# Fitting a minibinder to a Streptomyces Wbl protein

How can a binder cover aromatic rings while also satisfying the charged side chains and backbone groups around them? That was the problem posed by this site on a 4Fe-4S Wbl-type domain-containing protein from Streptomyces.

Target sequence: MSRRAPYPRLTGTEPCRADPELFFSTKEDDRKEAQLLCGPCPAREQCLAWALDNPSKTHYGVWAGTTRNDRNRLRREFRAAAKESA

Starting minibinder, 93 residues: QSEREEAKAFLKSLISALKKLIRDGNDEKIENFLKSAVELMEKNPLGKHFGLPFIYKKMQQILKEGVTKETVEDLKKAIKSLLAINGFDDFDD

A model of the two together, with the target as the first chain:
Amino acid sequence: MSRRAPYPRLTGTEPCRADPELFFSTKEDDRKEAQLLCGPCPAREQCLAWALDNPSKTHYGVWAGTTRNDRNRLRREFRAAAKESA
Amino acid sequence: QSEREEAKAFLKSLISALKKLIRDGNDEKIENFLKSAVELMEKNPLGKHFGLPFIYKKMQQILKEGVTKETVEDLKKAIKSLLAINGFDDFDD
Repeated sequence: MSRRAPYPRLTGTEPCRADPELFFSTKEDDRKEAQLLCGPCPAREQCLAWALDNPSKTHYGVWAGTTRNDRNRLRREFRAAAKESA
Repeated sequence: QSEREEAKAFLKSLISALKKLIRDGNDEKIENFLKSAVELMEKNPLGKHFGLPFIYKKMQQILKEGVTKETVEDLKKAIKSLLAINGFDDFDD
């Protein structure tokens, strides 16, 4: 039985908490900046797993250095890999 | 009370009220609600923090372009994402 990923363990000092508007911006330069800021986050892997499991709660924003298009692509890739393994 | 707790309470009440209005299916009530919410945010300094300007701009756009099923559902998604990024959601679903 698979488990849903838990919400990432954040300290509250992360760039996404300091500047949510940057992370929600549709401007390309802002998206690139937000993606770079996620690079050193210690919760990055947990954040990605949670965001992939919760598309309705992460429709907007950069999560774990990924855009919505990135996450949709990743979900397709995971589904394709799971089919080949079954 | 901290500004963080006030933002959390505001966003939670906003999405709760919006969900109820969507179930009623009355576009005029939704429009009036959005007008009131926009005015409240303009008068409250809190509306400039925690990513609230993103929601403010979306509500203004809906009021300008029209209340539709698509625009209201998009607003719901935006509020959910903002709750999540701030860690305000209980994650009860």

All structures and effects on binding described here were computed from a model's assessment of the interface, and none was measured.

Initially, the binder's fourth helix lay against the target's Phe24, Trp50, Tyr60 and Trp63, flanked by its third helix and terminal loop. Each candidate was built on and compared with the best design so far, called the reference. Changes came in pairs, so their individual effects could only be inferred.

## 1. A84I and I85V

The A84I and I85V candidate was predicted to associate far less readily than the starting reference. Binder Ala84 had rested against the target's Trp50 and Trp63, and Ile85 against its Cys16, Phe23, Phe24 and Trp63. No reliable arrangement emerged afterwards, so crowding at position 84 remained only a possibility.

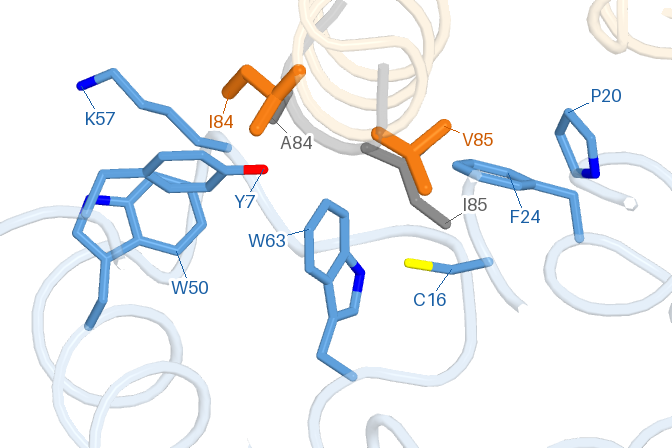
A84I and I85V near target Phe24, Trp50 and Trp63, with old side chains gray, new ones orange and target residues blue. Dashes in these pictures mark polar contacts in a single prediction; some don't hold up in repeat predictions, and the text doesn't count them.

## 2. P53N and K80M

Predicted binding improved after P53N and K80M, and both were carried forward. In the third helix, the backbones of binder Asn53 and Phe54 gained hydrogen bonds to target Glu21. Binder Met80 settled against target Ser56, which lysine had only grazed. Either gain could have helped.

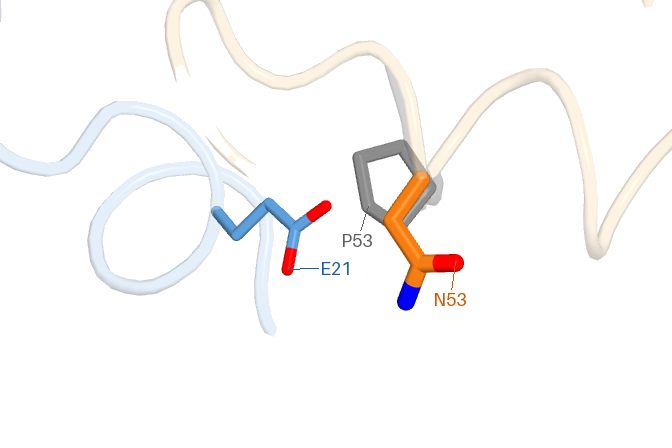
P53N beside target Glu21.

## 3. G87Y and D89N

When it came to G87Y and D89N, modelled binding got far worse. In the binder's terminal loop, Tyr87 made little contact and Asn89 gave up a salt bridge to target Lys57. Binder Phe54 also lost its bond to target Glu21. Replacing flexible glycine may have strained the loop.

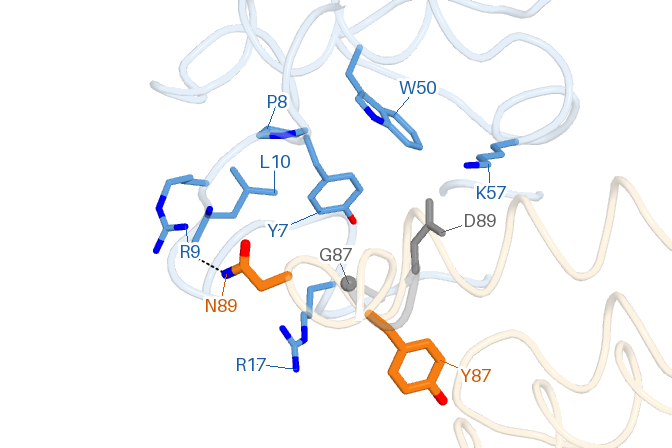
G87Y and D89N near target Tyr7, Arg17 and Lys57.

## 4. L82M and D89A

With L82M and D89A, the binder was expected to associate about as readily as the reference, which was retained. Binder Met82 kept leucine's contact with target Phe24. Binder Ala89 lost the salt bridge to target Lys57, suggesting that this charge pair was dispensable.

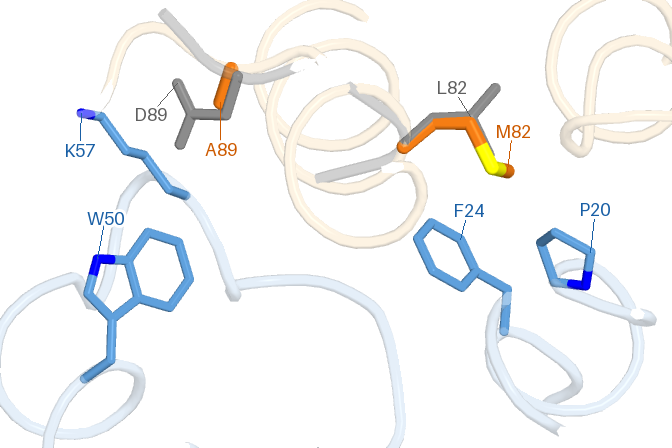
L82M and D89A near target Phe24 and Lys57.

## 5. D74N and S81M

Computed binding after D74N and S81M was greatly reduced, and the binder could not be placed reliably. Binder Asp74 had hydrogen-bonded to target Tyr60, and Ser81 to the target backbone at Lys57, His59 and Tyr60. Methionine, larger and lacking a hydroxyl, probably could not fill serine's role.

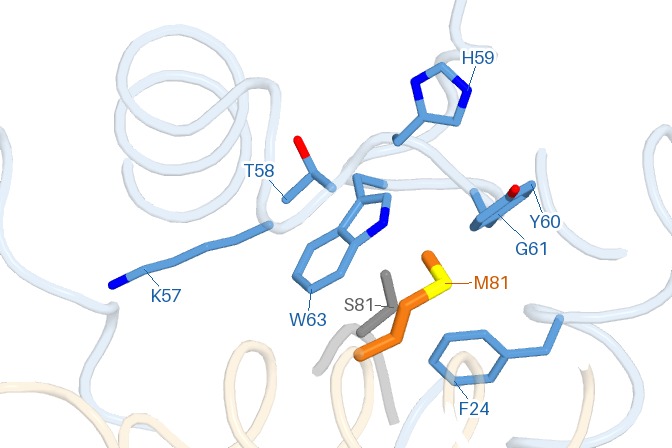
S81M among target Phe24, Lys57, His59 and Tyr60.

## 6. A84Q and D92M

For A84Q and D92M, predicted binding got much worse. Binder Gln84 still met the target's tryptophans and also reached its Lys57, while Met92 found no lasting partner. Binder Phe54's backbone bond and Asp89's salt bridge disappeared, perhaps because bulk at position 84 shifted the helix.

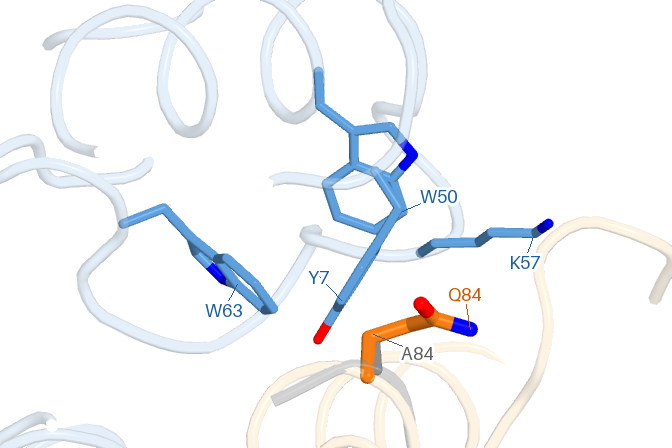
A84Q beside target Trp50, Lys57 and Trp63.

## 7. N53S and S81P

The N53S and S81P candidate was modelled as associating less readily than the reference. Binder Ser53 added a hydrogen bond to target Glu21, but Pro81 lost serine's bonds to the target backbone. Proline cannot donate hydrogen bonds and tends to distort helices, which plausibly outweighed the gain.

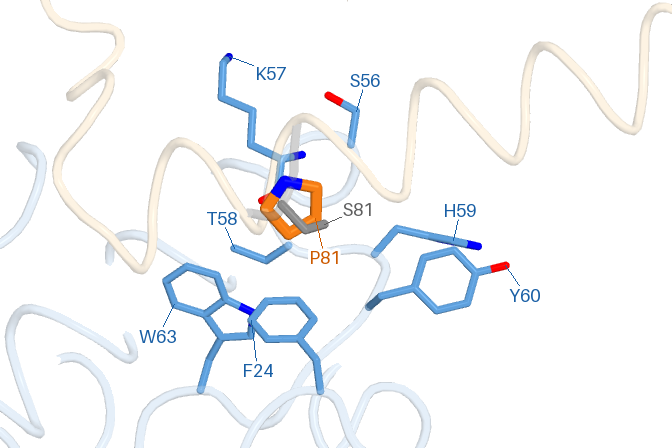
S81P near target Phe24, Lys57 and Thr58.

## 8. K77L and I85M

After K77L and I85M, predicted binding improved, making this candidate the reference. Binder Leu77 touched target Ser56 as well as His59. Binder Met85 retained isoleucine's contacts with target Cys16, Phe24 and Trp63, where its flexible, unbranched chain may have fitted more comfortably.

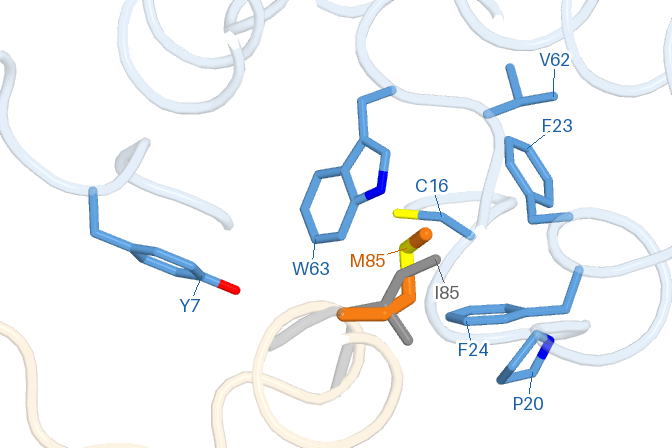
I85M among target Cys16, Phe24 and Trp63.

## 9. F54Q and D89N

With F54Q and D89N, computed binding got worse. Binder Gln54 gained a hydrogen bond to target Glu21 but lost phenylalanine's contact with target Tyr60, while binder Asn89 leaned on target Tyr7. The new contacts apparently did not make up for the aromatic ring.

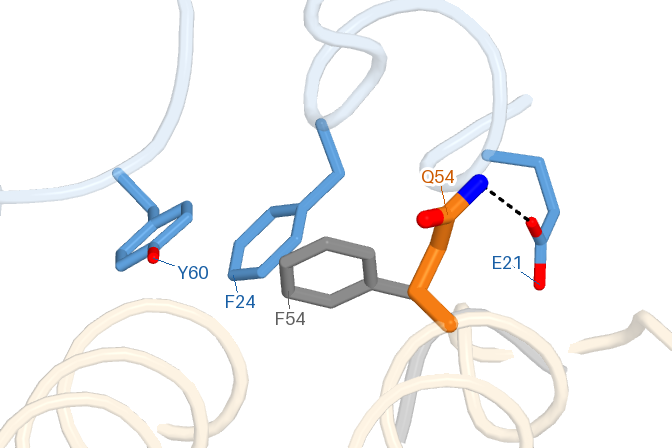
F54Q beside target Glu21, Phe24 and Tyr60.

## 10. L82A and N86V

The L82A and N86V candidate was predicted to associate about as readily as the reference and was not kept. Even alanine at binder position 82 reached target Phe24. Binder Val86 added nonpolar contact with target Pro20, without evident net benefit.

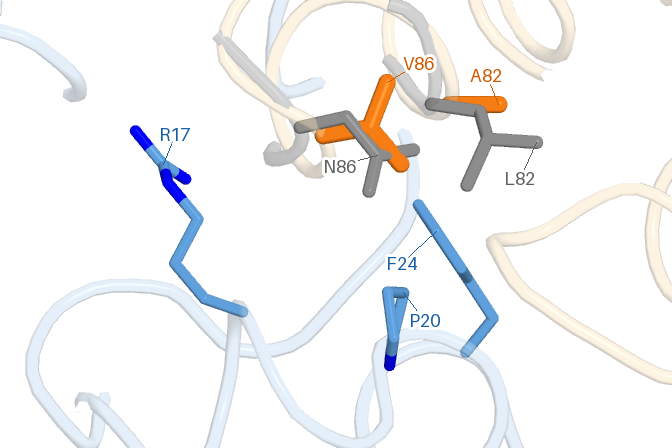
L82A and N86V near target Arg17, Pro20 and Phe24.

## 11. L77Y and M85Y

Modelled binding fell sharply after L77Y and M85Y. Both binder tyrosines kept the earlier contacts, and Tyr85 also reached target Phe23 and hydrogen-bonded to the backbone of target Val62. The contacts did not explain the loss, although the rigid rings may have been too bulky.

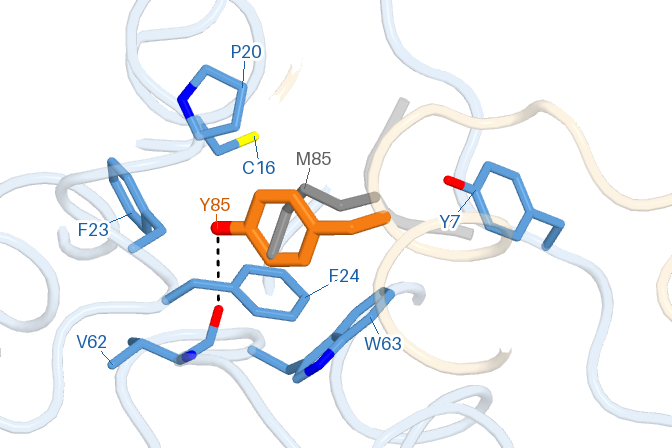
M85Y among target Phe23, Phe24, Val62 and Trp63.

## 12. G51I and M80Y

As for G51I and M80Y, predicted binding got worse. Binder Tyr80 stayed on target Ser56, and Ile51 made no persistent contact. Binder Phe50 gained packing, but Asn53 and Phe54 lost their backbone bonds to target Glu21. Glycine may have allowed the loop shape those bonds needed.

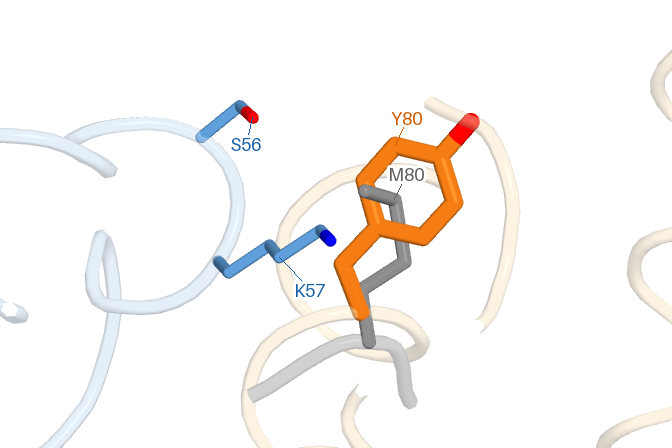
M80Y beside target Ser56 and Lys57.

## 13. A78V and G87E

Carrying A78V and G87E, the binder was expected to associate less readily than the reference. Its Glu87 gained a salt bridge to target Arg17, and its Val78 stayed on target Tyr60, but its Lys58 stopped packing against that ring. Crowding there, or lost loop flexibility, could have outweighed the charge pair.

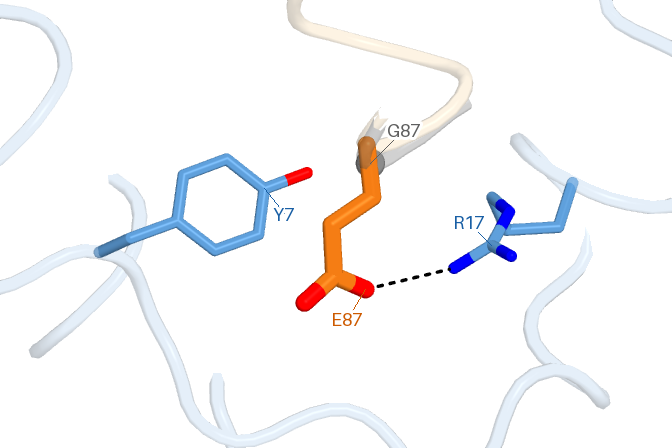
G87E near target Tyr7 and Arg17.

## 14. F50M and F54L

Computed binding was reduced after F50M and F54L. Binder position 50 still only brushed target Pro20. Binder Leu54 reached target Phe24 but not Tyr60, suggesting that hydrophobicity alone could not replace phenylalanine's reach.

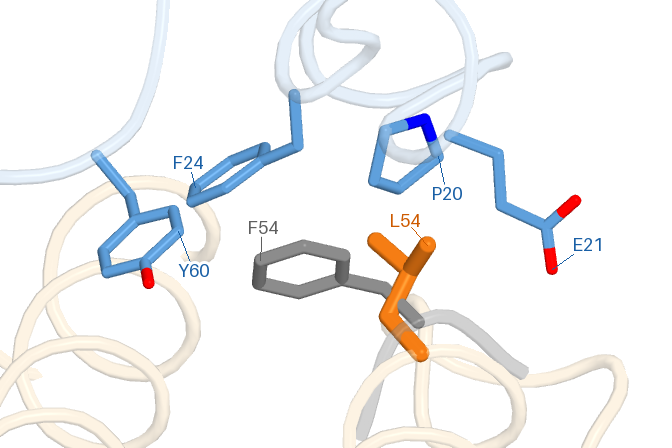
F54L near target Glu21, Phe24 and Tyr60.

## 15. F54L and A84V

When F54L was paired with A84V, predicted binding got far worse. Binder Leu54 again missed target Tyr60, while Val84 added contact with target Lys57. The drop exceeded that of the previous candidate, consistent with position 84 having little room beyond alanine's methyl group.

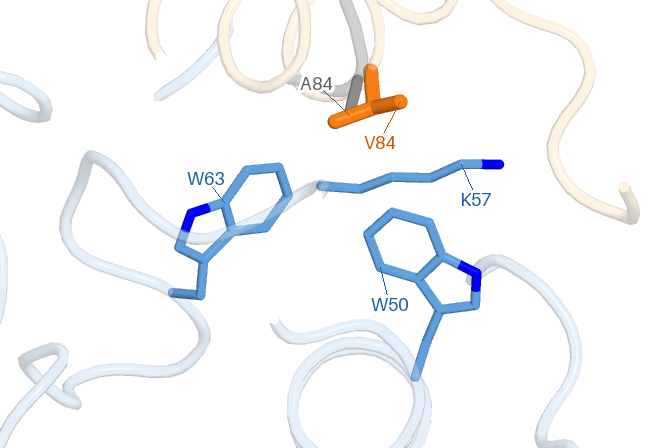
A84V beside target Trp50, Lys57 and Trp63.

## 16. L82V and D90I

The L82V and D90I candidate was predicted to associate more readily and became the reference. Binder Val82 remained on target Phe24, while Ile90 lay against target Tyr7, where aspartate had made no lasting contact. Binder Gly51 gained a backbone bond to target Glu21, and binder Asp92 a salt bridge to target Arg4. Since position 82 had seemed tolerant, hydrophobic anchoring of the loop was a plausible explanation.

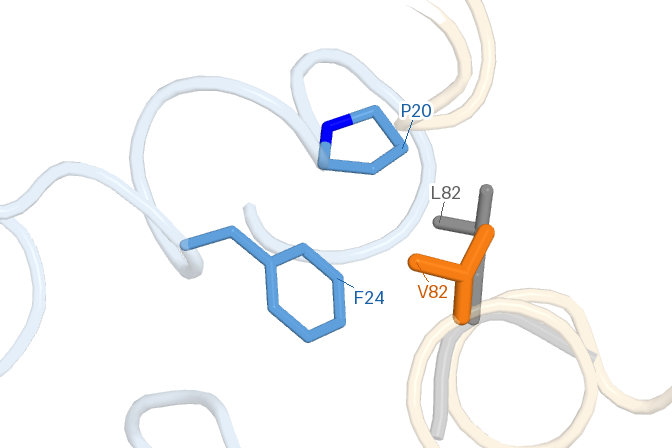
L82V near target Pro20 and Phe24.

## 17. F54A and Q60K

Modelled binding declined after F54A and Q60K. Binder Ala54 scarcely reached target Glu21 and Phe24 and lost target Tyr60 altogether. Binder position 60 made no stable contact before or after, so the missing ring seemed the likelier cause.

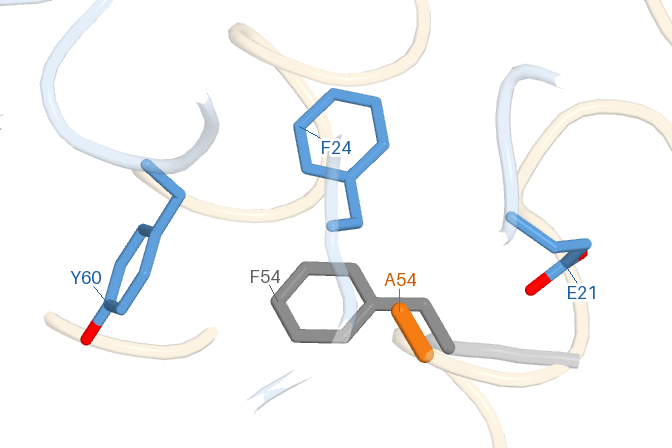
F54A near target Glu21, Phe24 and Tyr60.

## What the predictions favored

Candidate 16 was the best overall, carrying P53N, K77L, K80M, L82V, I85M and D90I. Its interface was modelled confidently, and its predicted binding was far better than the starting design's.

Final sequence: QSEREEAKAFLKSLISALKKLIRDGNDEKIENFLKSAVELMEKNPLGKHFGLNFIYKKMQQILKEGVTKETVEDLKLAIMSVLAMNGFDIFDD

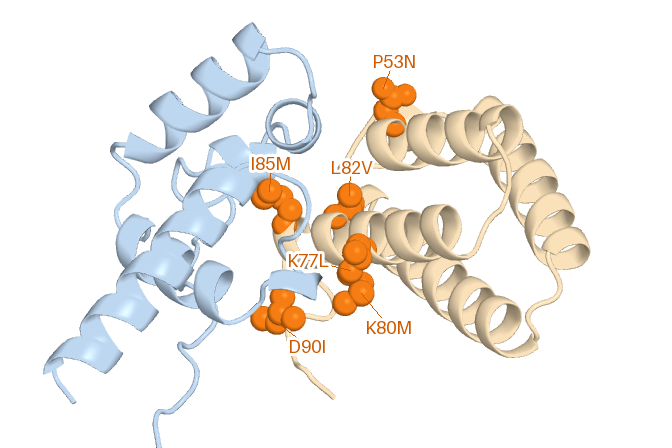
The final complex, with the target pale blue, the binder pale orange and changed side chains as orange spheres.

The predictions favored a fourth helix with small residues at its center: binder Ser81 bonding to the target backbone, and Ala84 against the target's tryptophans. Around them, they favored nonpolar side chains of moderate size, with binder Met85 against target Cys16, Phe24 and Trp63, binder Leu77 and Met80 near target Ser56, and binder Ile90 on target Tyr7. Position 82 accepted several nonpolar sizes.

They also favored keeping target Tyr60 surrounded by binder Lys58, Asp74, Ala78 and an aromatic Phe54, with the backbone of binder residues 51 to 54 bonding to target Glu21.

The changes to avoid, each seen only alongside another, were enlarging Ala78 or Ala84, replacing Ser81, Phe54, Gly51 or Gly87, and placing tyrosine at 77, 80 or 85. An added hydrogen bond or salt bridge was no guarantee of better predicted binding.